Q: The target is a CoA pyrophosphatase from a Rhodospirillaceae bacterium.

Target sequence: MKPLVAASVLIPIVDRPKGLTVLFTRRSQKLKNHPGQISFPGGRAEKDDKDVVATALRESQEEIGLRPERVNVLGQLGLCLTGTGFEVTPVVGLIKEPLGLSLSANEVTETFEIPLLLLLDEHRYRTDTAVLPSGEEREFYIFDYPQRYIWGATAQMLVDLRKLLES

Starting minibinder: MIDVSNFGSLLSDNVRNARLTPVPGTGRWRLDFEYRDPETGEWVPVRFRISEAKLREILASPDPRENQRLLILASPERQRRRRRR

The two are predicted to dock like this:
Amino acid sequence: MKPLVAASVLIPIVDRPKGLTVLFTRRSQKLKNHPGQISFPGGRAEKDDKDVVATALRESQEEIGLRPERVNVLGQLGLCLTGTGFEVTPVVGLIKEPLGLSLSANEVTETFEIPLLLLLDEHRYRTDTAVLPSGEEREFYIFDYPQRYIWGATAQMLVDLRKLLES
Amino acid sequence: MIDVSNFGSLLSDNVRNARLTPVPGTGRWRLDFEYRDPETGEWVPVRFRISEAKLREILASPDPRENQRLLILASPERQRRRRRR
């Protein structure tokens, strides 16, 4: 087994007057990995990052302009292994208004939010399978939400978040 | 069965018809309610589970916004473990 590439994402929980939401990004079509997919802000660890939190916050500021001092880090989830060789640590953060976002169009084409209470609904998650180039079948989650195809690693992190909050 | 006649308002003005059912042998409760989807305006069913400790924290607090924050906060036991790091 060759080593996985370390990465980190921020799962940004936004404290809105109407309730908590989670912020998502749509990745630019120009990106090498996962073009056009719905994901959390994040990216590869760099040598100057102190830890996984530093990676998540640095990439979030670069991609969507979210300032690190605005993020109250609550903790992290277990590692998420991608089919593309990444080992992703999800960092959970709470952000109060205003967000002050400024999107890097080369990396992110839009952001949107989904109410936390909908993300907790166990019936919105289903599984599907894909056949890898090796011929191996790999199961993945899909989160059911109108007009937003959320699947794979992102959906897995939502399942992991839901399970953590259930404990 | 915990009395939940006002539980909807404890999470959000957009929650109604909340029901709590214990999950035997787990120390958790299954919460069922309808939530008004802000995208569509439609009431949709939601089901998830919470620990009894978390449920008691929510029931002890009258503030729906704070109660949603309680969903994401570590329990006192988990908070103590985090601080030990």

A: All structures and binding changes here are computed predictions, with no measurement to confirm them.

Q: The first trial mutates the binder from Y to E at position 35 and R to V at position 49. What happens?

A: The variant is a far poorer predicted binder, with no reliable pose. In the baseline, the binder's strand residue Y35 rests on the target's P115, L117 and L118, while R49 forms a salt bridge with target E122. A charge probably suits that nonpolar patch badly, and valine cannot form the bridge, but either mutation could be responsible.

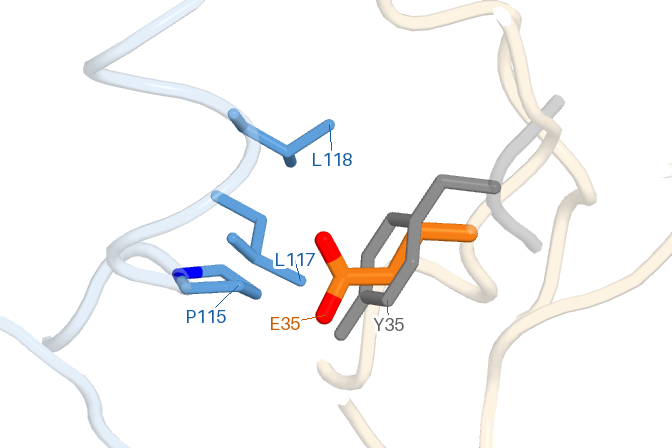
Y to E at position 35 beside target P115, L117 and L118, with the old side chain gray, the new one orange and target residues blue. Each close-up shows one of several predicted models, with close polar atoms joined by dashes; the text goes by what most predictions agree on, which may be fewer bonds.

Q: What about F to K at position 33 with F to L at position 48?

A: Predicted binding is much weaker, and the binder finds no convincing placement. Both phenylalanines sit on binder strands and touch the target's L117, with F48 also reaching L120. Leucine keeps the nonpolar character, so lysine's charge is the likelier problem.

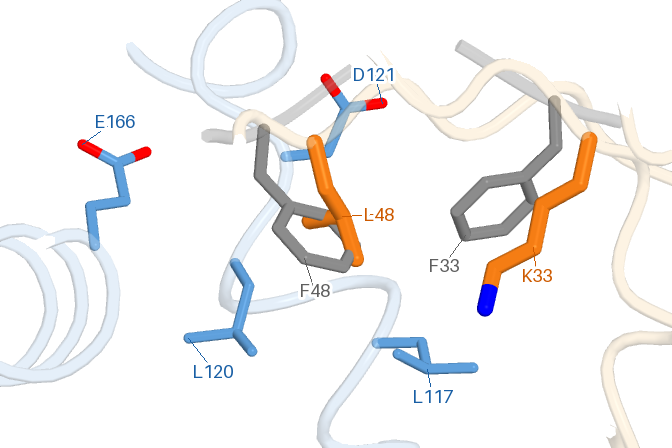
F to K at position 33 and F to L at position 48, with target L117 and L120.

Q: And V to Y at position 46 with R to S at position 47?

A: The modelled interface deteriorates sharply. Tyrosine extends this binder strand's reach from target D121 to L118 and R124. Serine keeps the backbone hydrogen bond to D121, but loses R47's backbone pairing with target E122 and its packing on E122 and H123. Those losses may outweigh the added contacts.

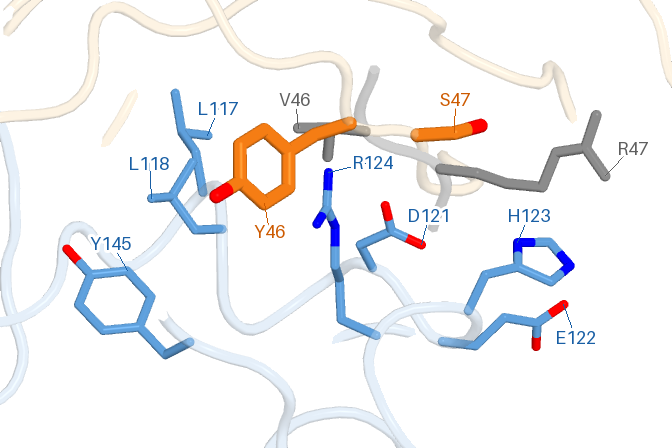
V to Y at position 46 and R to S at position 47, with target L118 and D121 through R124.

Q: How does F to R at position 33 fare with Q to F at position 68?

A: It is predicted to bind much more weakly, and its pose is uncertain. Arginine puts a charge where F33 meets target L117. In the binder's third helix, Q68 touches target L20 and L117 and hydrogen-bonds to the L20 backbone, which a phenylalanine side chain cannot do. Both changes are plausible liabilities.

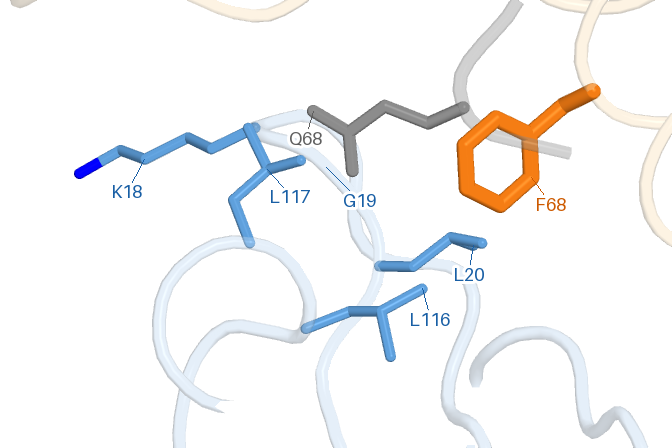
Q to F at position 68, overlaid on the baseline pose near target L20 and L117.

Q: Next is I to M at position 50 with L to F at position 71.

A: That is a poorer predicted binder. Binder position 50 only grazes target E166 with either residue. On the third helix, F71 packs against the target's L120 and L165, which L71 only brushes, and new hydrogen bonds appear elsewhere. These contacts do not explain the decline.

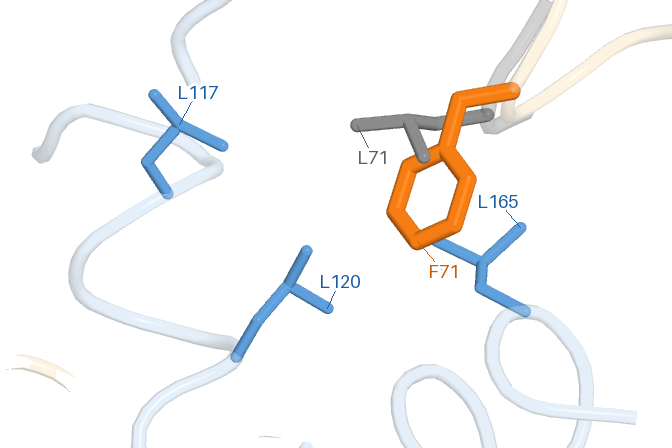
L to F at position 71, with target L117, L120 and L165.

Q: What follows from F to A at position 33 and Q to N at position 68?

A: The modelled interface deteriorates. Alanine has no lasting target contact, and the shorter asparagine still touches target L20 but loses the hydrogen bond and the L117 contact. Binder R47 also lets go of target E122. Binder V46 moves onto L117, apparently without making up for these losses.

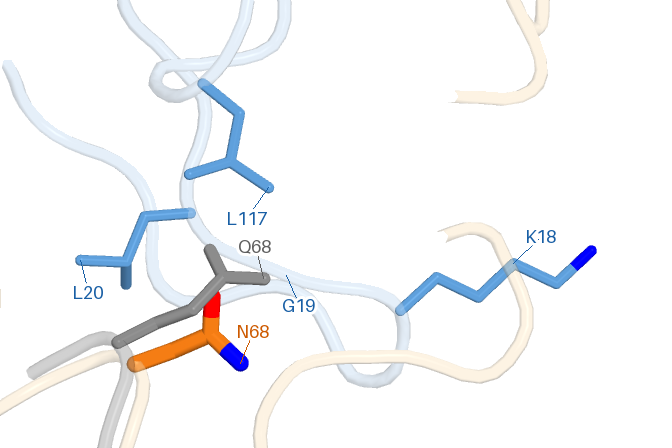
Q to N at position 68, with target L20 and L117.

Q: Suppose F to L at position 48 is paired with I to V at position 72?

A: Predicted binding is about the same, so the baseline stays. Binder L48 keeps target L120 and trades L117 for L165. On the third helix, V72 keeps target I13 and exchanges L20, L74 and L94 for L116 and L161. Smaller nonpolar residues seem able to find alternative partners, which also points toward lysine as the trouble in the second trial.

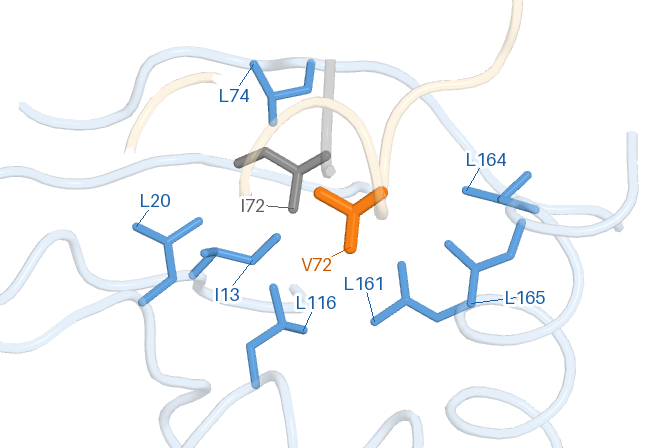
I to V at position 72, with target I13, L20, L74, L116 and L161.

Q: What about R to Y at both positions 49 and 65?

A: This variant is predicted to bind far more weakly. Binder Y49 still touches target E122 and E166, and Y65, on the third helix, hydrogen-bonds to target D15 and touches G19. But the salt bridges to E122 and D15 are gone. Lost charge pairing may matter, though the two sites cannot be separated here.

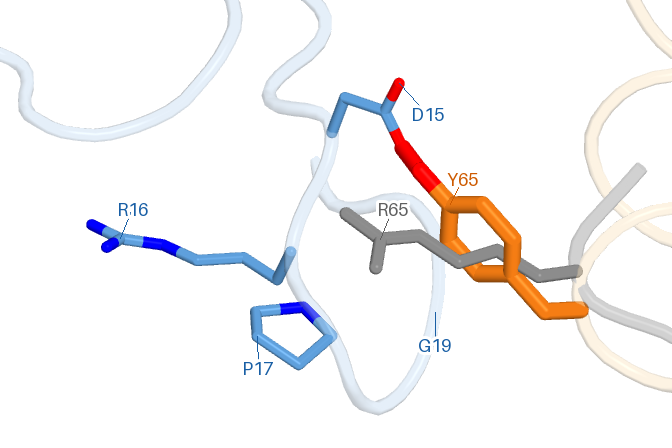
R to Y at position 65, with target D15 and G19.

Q: And Y to F at position 35 with R to N at position 65?

A: The modelled interface is essentially unchanged in quality, and neither mutation is kept. Binder F35 covers target P115, L117 and L118 as tyrosine does, so the hydroxyl looks dispensable. N65 has no steady contact, suggesting that R65's salt bridge is dispensable too. The previous decline may therefore come from position 49 or from tyrosine's bulk at 65.

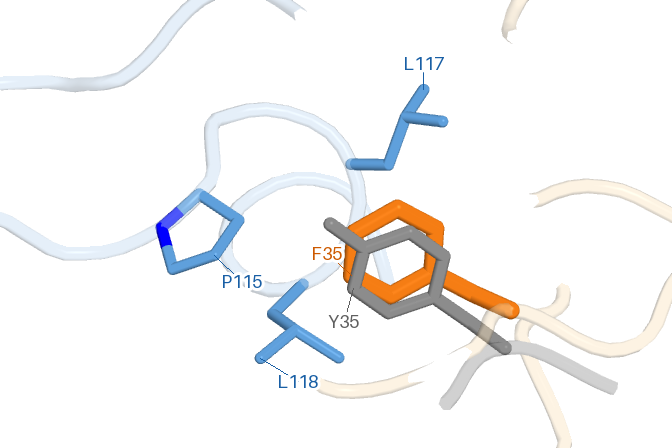
Y to F at position 35, with target P115, L117 and L118.

Q: How about F to Q at position 33 with I to F at position 72?

A: It is a much poorer predicted binder. Binder Q33 scarcely reaches target L117, and Q68 loses that contact as well. F72 leaves isoleucine's partners for target L116 and L120. The ring may be too bulky for a site that accepts valine, but the loss of F33 could also account for the result.

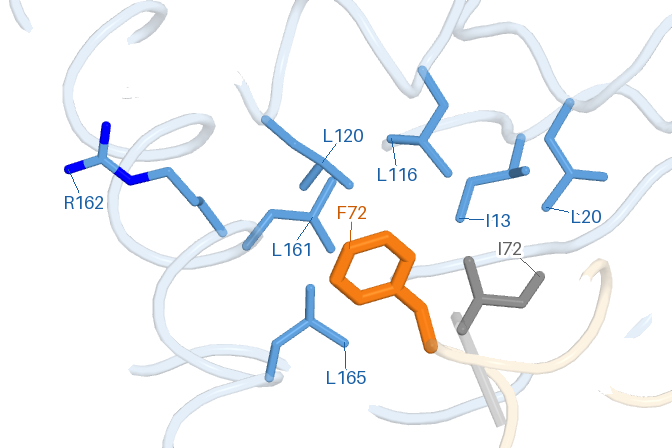
I to F at position 72, with target I13, L20, L116 and L120.

Q: What do N to D at position 14 and R to Q at position 85 do?

A: The variant is predicted to bind more tightly and becomes the baseline. Neither original loop residue holds the target steadily. Binder D14 now lightly touches target K18, a favorable charge match, while Q85 remains free. Elsewhere, binder F48 shifts from target L117 to L165, and S51 pairs its backbone with L165. These changes may help, but neither mutation can be credited alone.

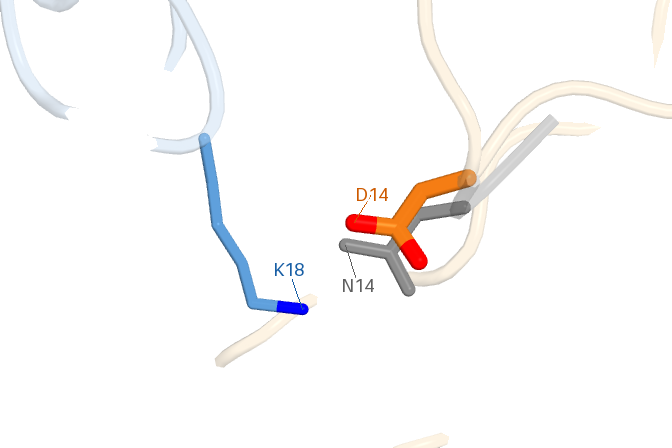
N to D at position 14, with target K18.

Q: From there, what about Y to D at position 35 with R to Q at position 47?

A: The modelled interface deteriorates greatly. Binder D35 loses target P115 and places a charge against L117 and L118. Q47 keeps both backbone hydrogen bonds and the H123 contact but stops packing on target E122. Losing the ring at 35 and the positive charge at 47 could each contribute.

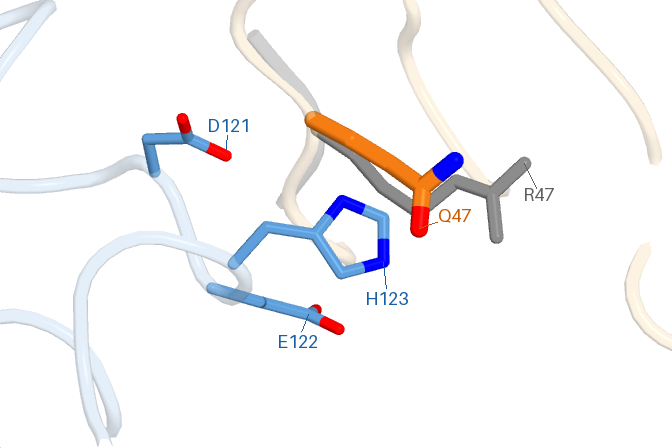
R to Q at position 47, with target D121, E122 and H123.

Q: And S to A at position 75 with R to A at position 84?

A: This is a better predicted binder, and both mutations join the baseline. Both lie in the binder's fourth helix, where position 75 only skims target S167 and 84 has no stable contact, before or after. Binder S51 and K54 gain hydrogen bonds to the backbones of target S167 and L164, respectively. Alanine favors helices, so the benefit may be indirect.

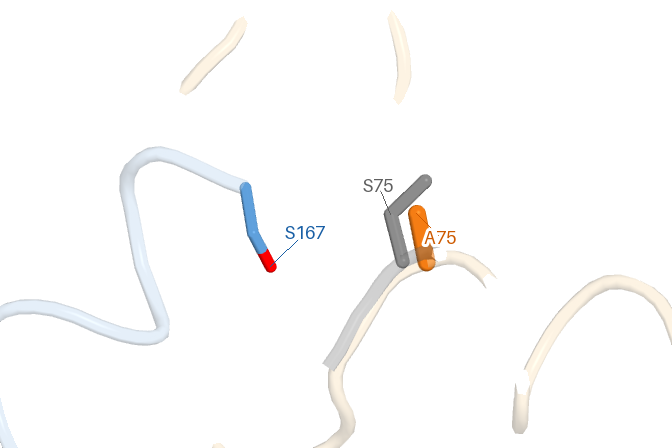
S to A at position 75, with target S167.

Q: What happens with L to V at position 71 and R to M at position 78?

A: Predicted binding weakens greatly. In this baseline, binder L71 packs on target L120 and L165, which the shorter valine hardly reaches. M78, in the fourth helix, trades arginine's hydrogen bond to the target's S167 backbone for contact with G75, V92 and L164. Binder F48 and S51 also lose their hold on L165, suggesting a loosened grip on that target helix.

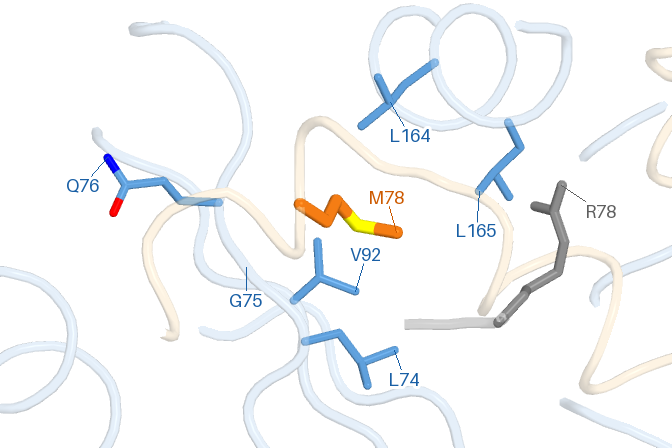
R to M at position 78, with the old binder overlaid on the new pose near target G75, V92 and L164.

Q: How does P to A at position 45 do with L to Q at position 71?

A: It is a far poorer predicted binder, lacking any dependable pose. Binder P45, on a strand, only brushes target D121. Glutamine puts a polar amide where L71 meets target L120 and L165, the likelier cause, although removing proline could alter the strand.

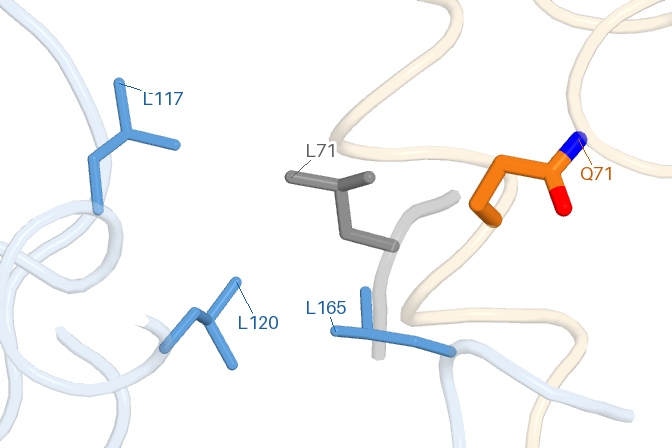
L to Q at position 71, overlaid on the baseline pose near target L117, L120 and L165.

Q: What about R to V at position 28 with L to H at position 73?

A: The variant is predicted to bind more weakly. The binder's strand residue R28 has a salt bridge and a backbone-directed hydrogen bond with target E166, and valine offers neither. In a binder loop, H73 largely loses leucine's contact with target L74. Binder K54 also releases target L164 and L165. Either mutation may contribute.

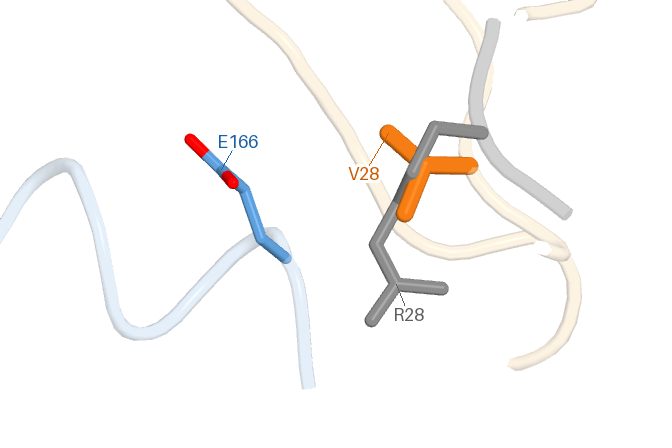
R to V at position 28, with target E166.

Q: And R to K at position 47 with L to R at position 73?

A: Predicted binding is roughly level, so the baseline stands. Binder K47 preserves arginine's contacts with target D121, E122 and H123, suggesting that either long, positive side chain serves. R73 leaves target L74, and binder R78 loses its bond to S167, at little apparent cost. That makes R28 the likelier important loss in the previous trial.

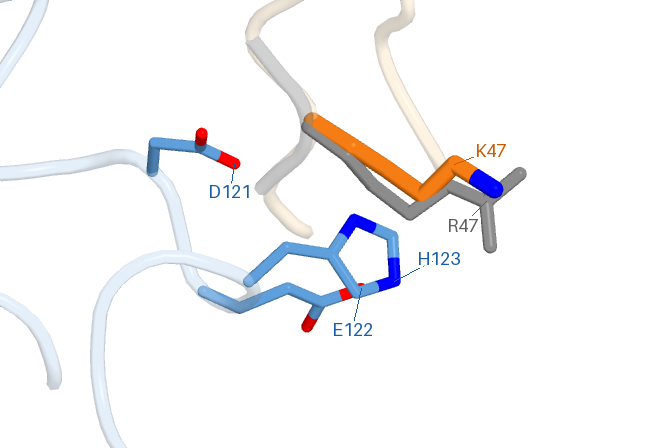
R to K at position 47, with target D121, E122 and H123.

Q: What comes of Y to L at position 35 with K to L at position 54?

A: The modelled interface deteriorates markedly. Binder L35 keeps target L117 and L118 but misses P115. In the second helix, L54 still touches target L165 but cannot make lysine's hydrogen bond to the L164 backbone. Nonpolar character alone may be insufficient at either site.

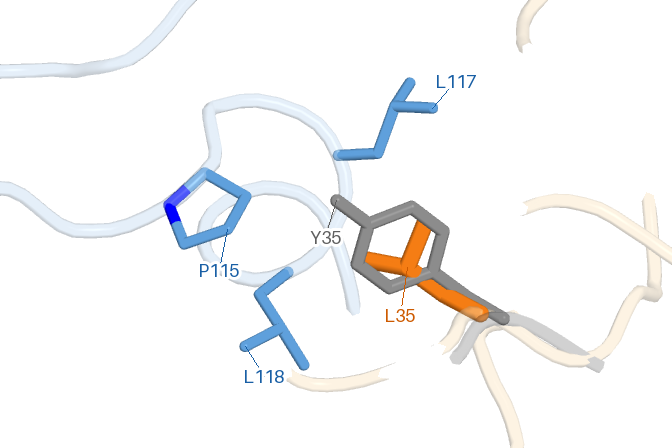
Y to L at position 35, with target P115, L117 and L118.

Q: Which design is best overall?

A: The current baseline, a better predicted binder than the start. It carries N to D at position 14, S to A at position 75, R to A at position 84 and R to Q at position 85. In its final model, binder D14 forms a salt bridge with target K18.

Final sequence: MIDVSNFGSLLSDDVRNARLTPVPGTGRWRLDFEYRDPETGEWVPVRFRISEAKLREILASPDPRENQRLLILAAPERQRRRRAQ

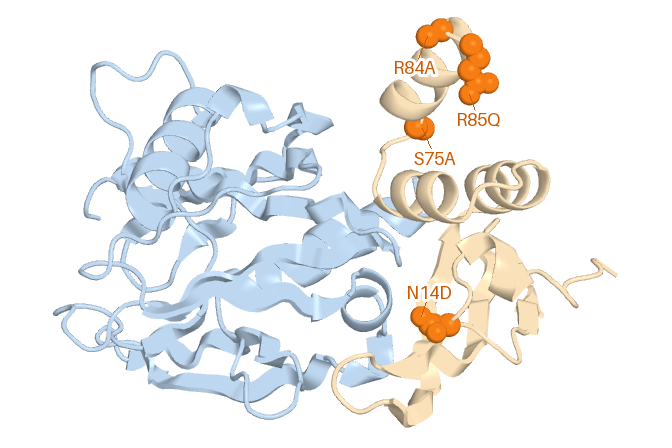
The final complex, with the target pale blue, the binder pale orange and side chains that differ from the start as orange spheres.

Q: What does this target want from a binder?

A: Since the mutations come in pairs, each preference is an inference. The predictions favor aromatic rings over the target's P115, L117 and L118: phenylalanine at binder position 33, and tyrosine or phenylalanine at 35. They favor nonpolar residues against the neighboring target leucines, with phenylalanine or leucine at 48, leucine at 71, and isoleucine or valine at 72.

Around that core, they favor arginine or lysine at binder position 47 by target D121 and E122, R49 and R28 near the target's glutamates, and hydrogen bonds from binder S51, K54 and Q68 to the target backbone. Binder positions 65 and 73 look more tolerant, and the gains come from pairs of peripheral mutations. The predictions disfavor charged or polar residues in the core, loss of the rings at 33 and 35, and added bulk at 71 or 72.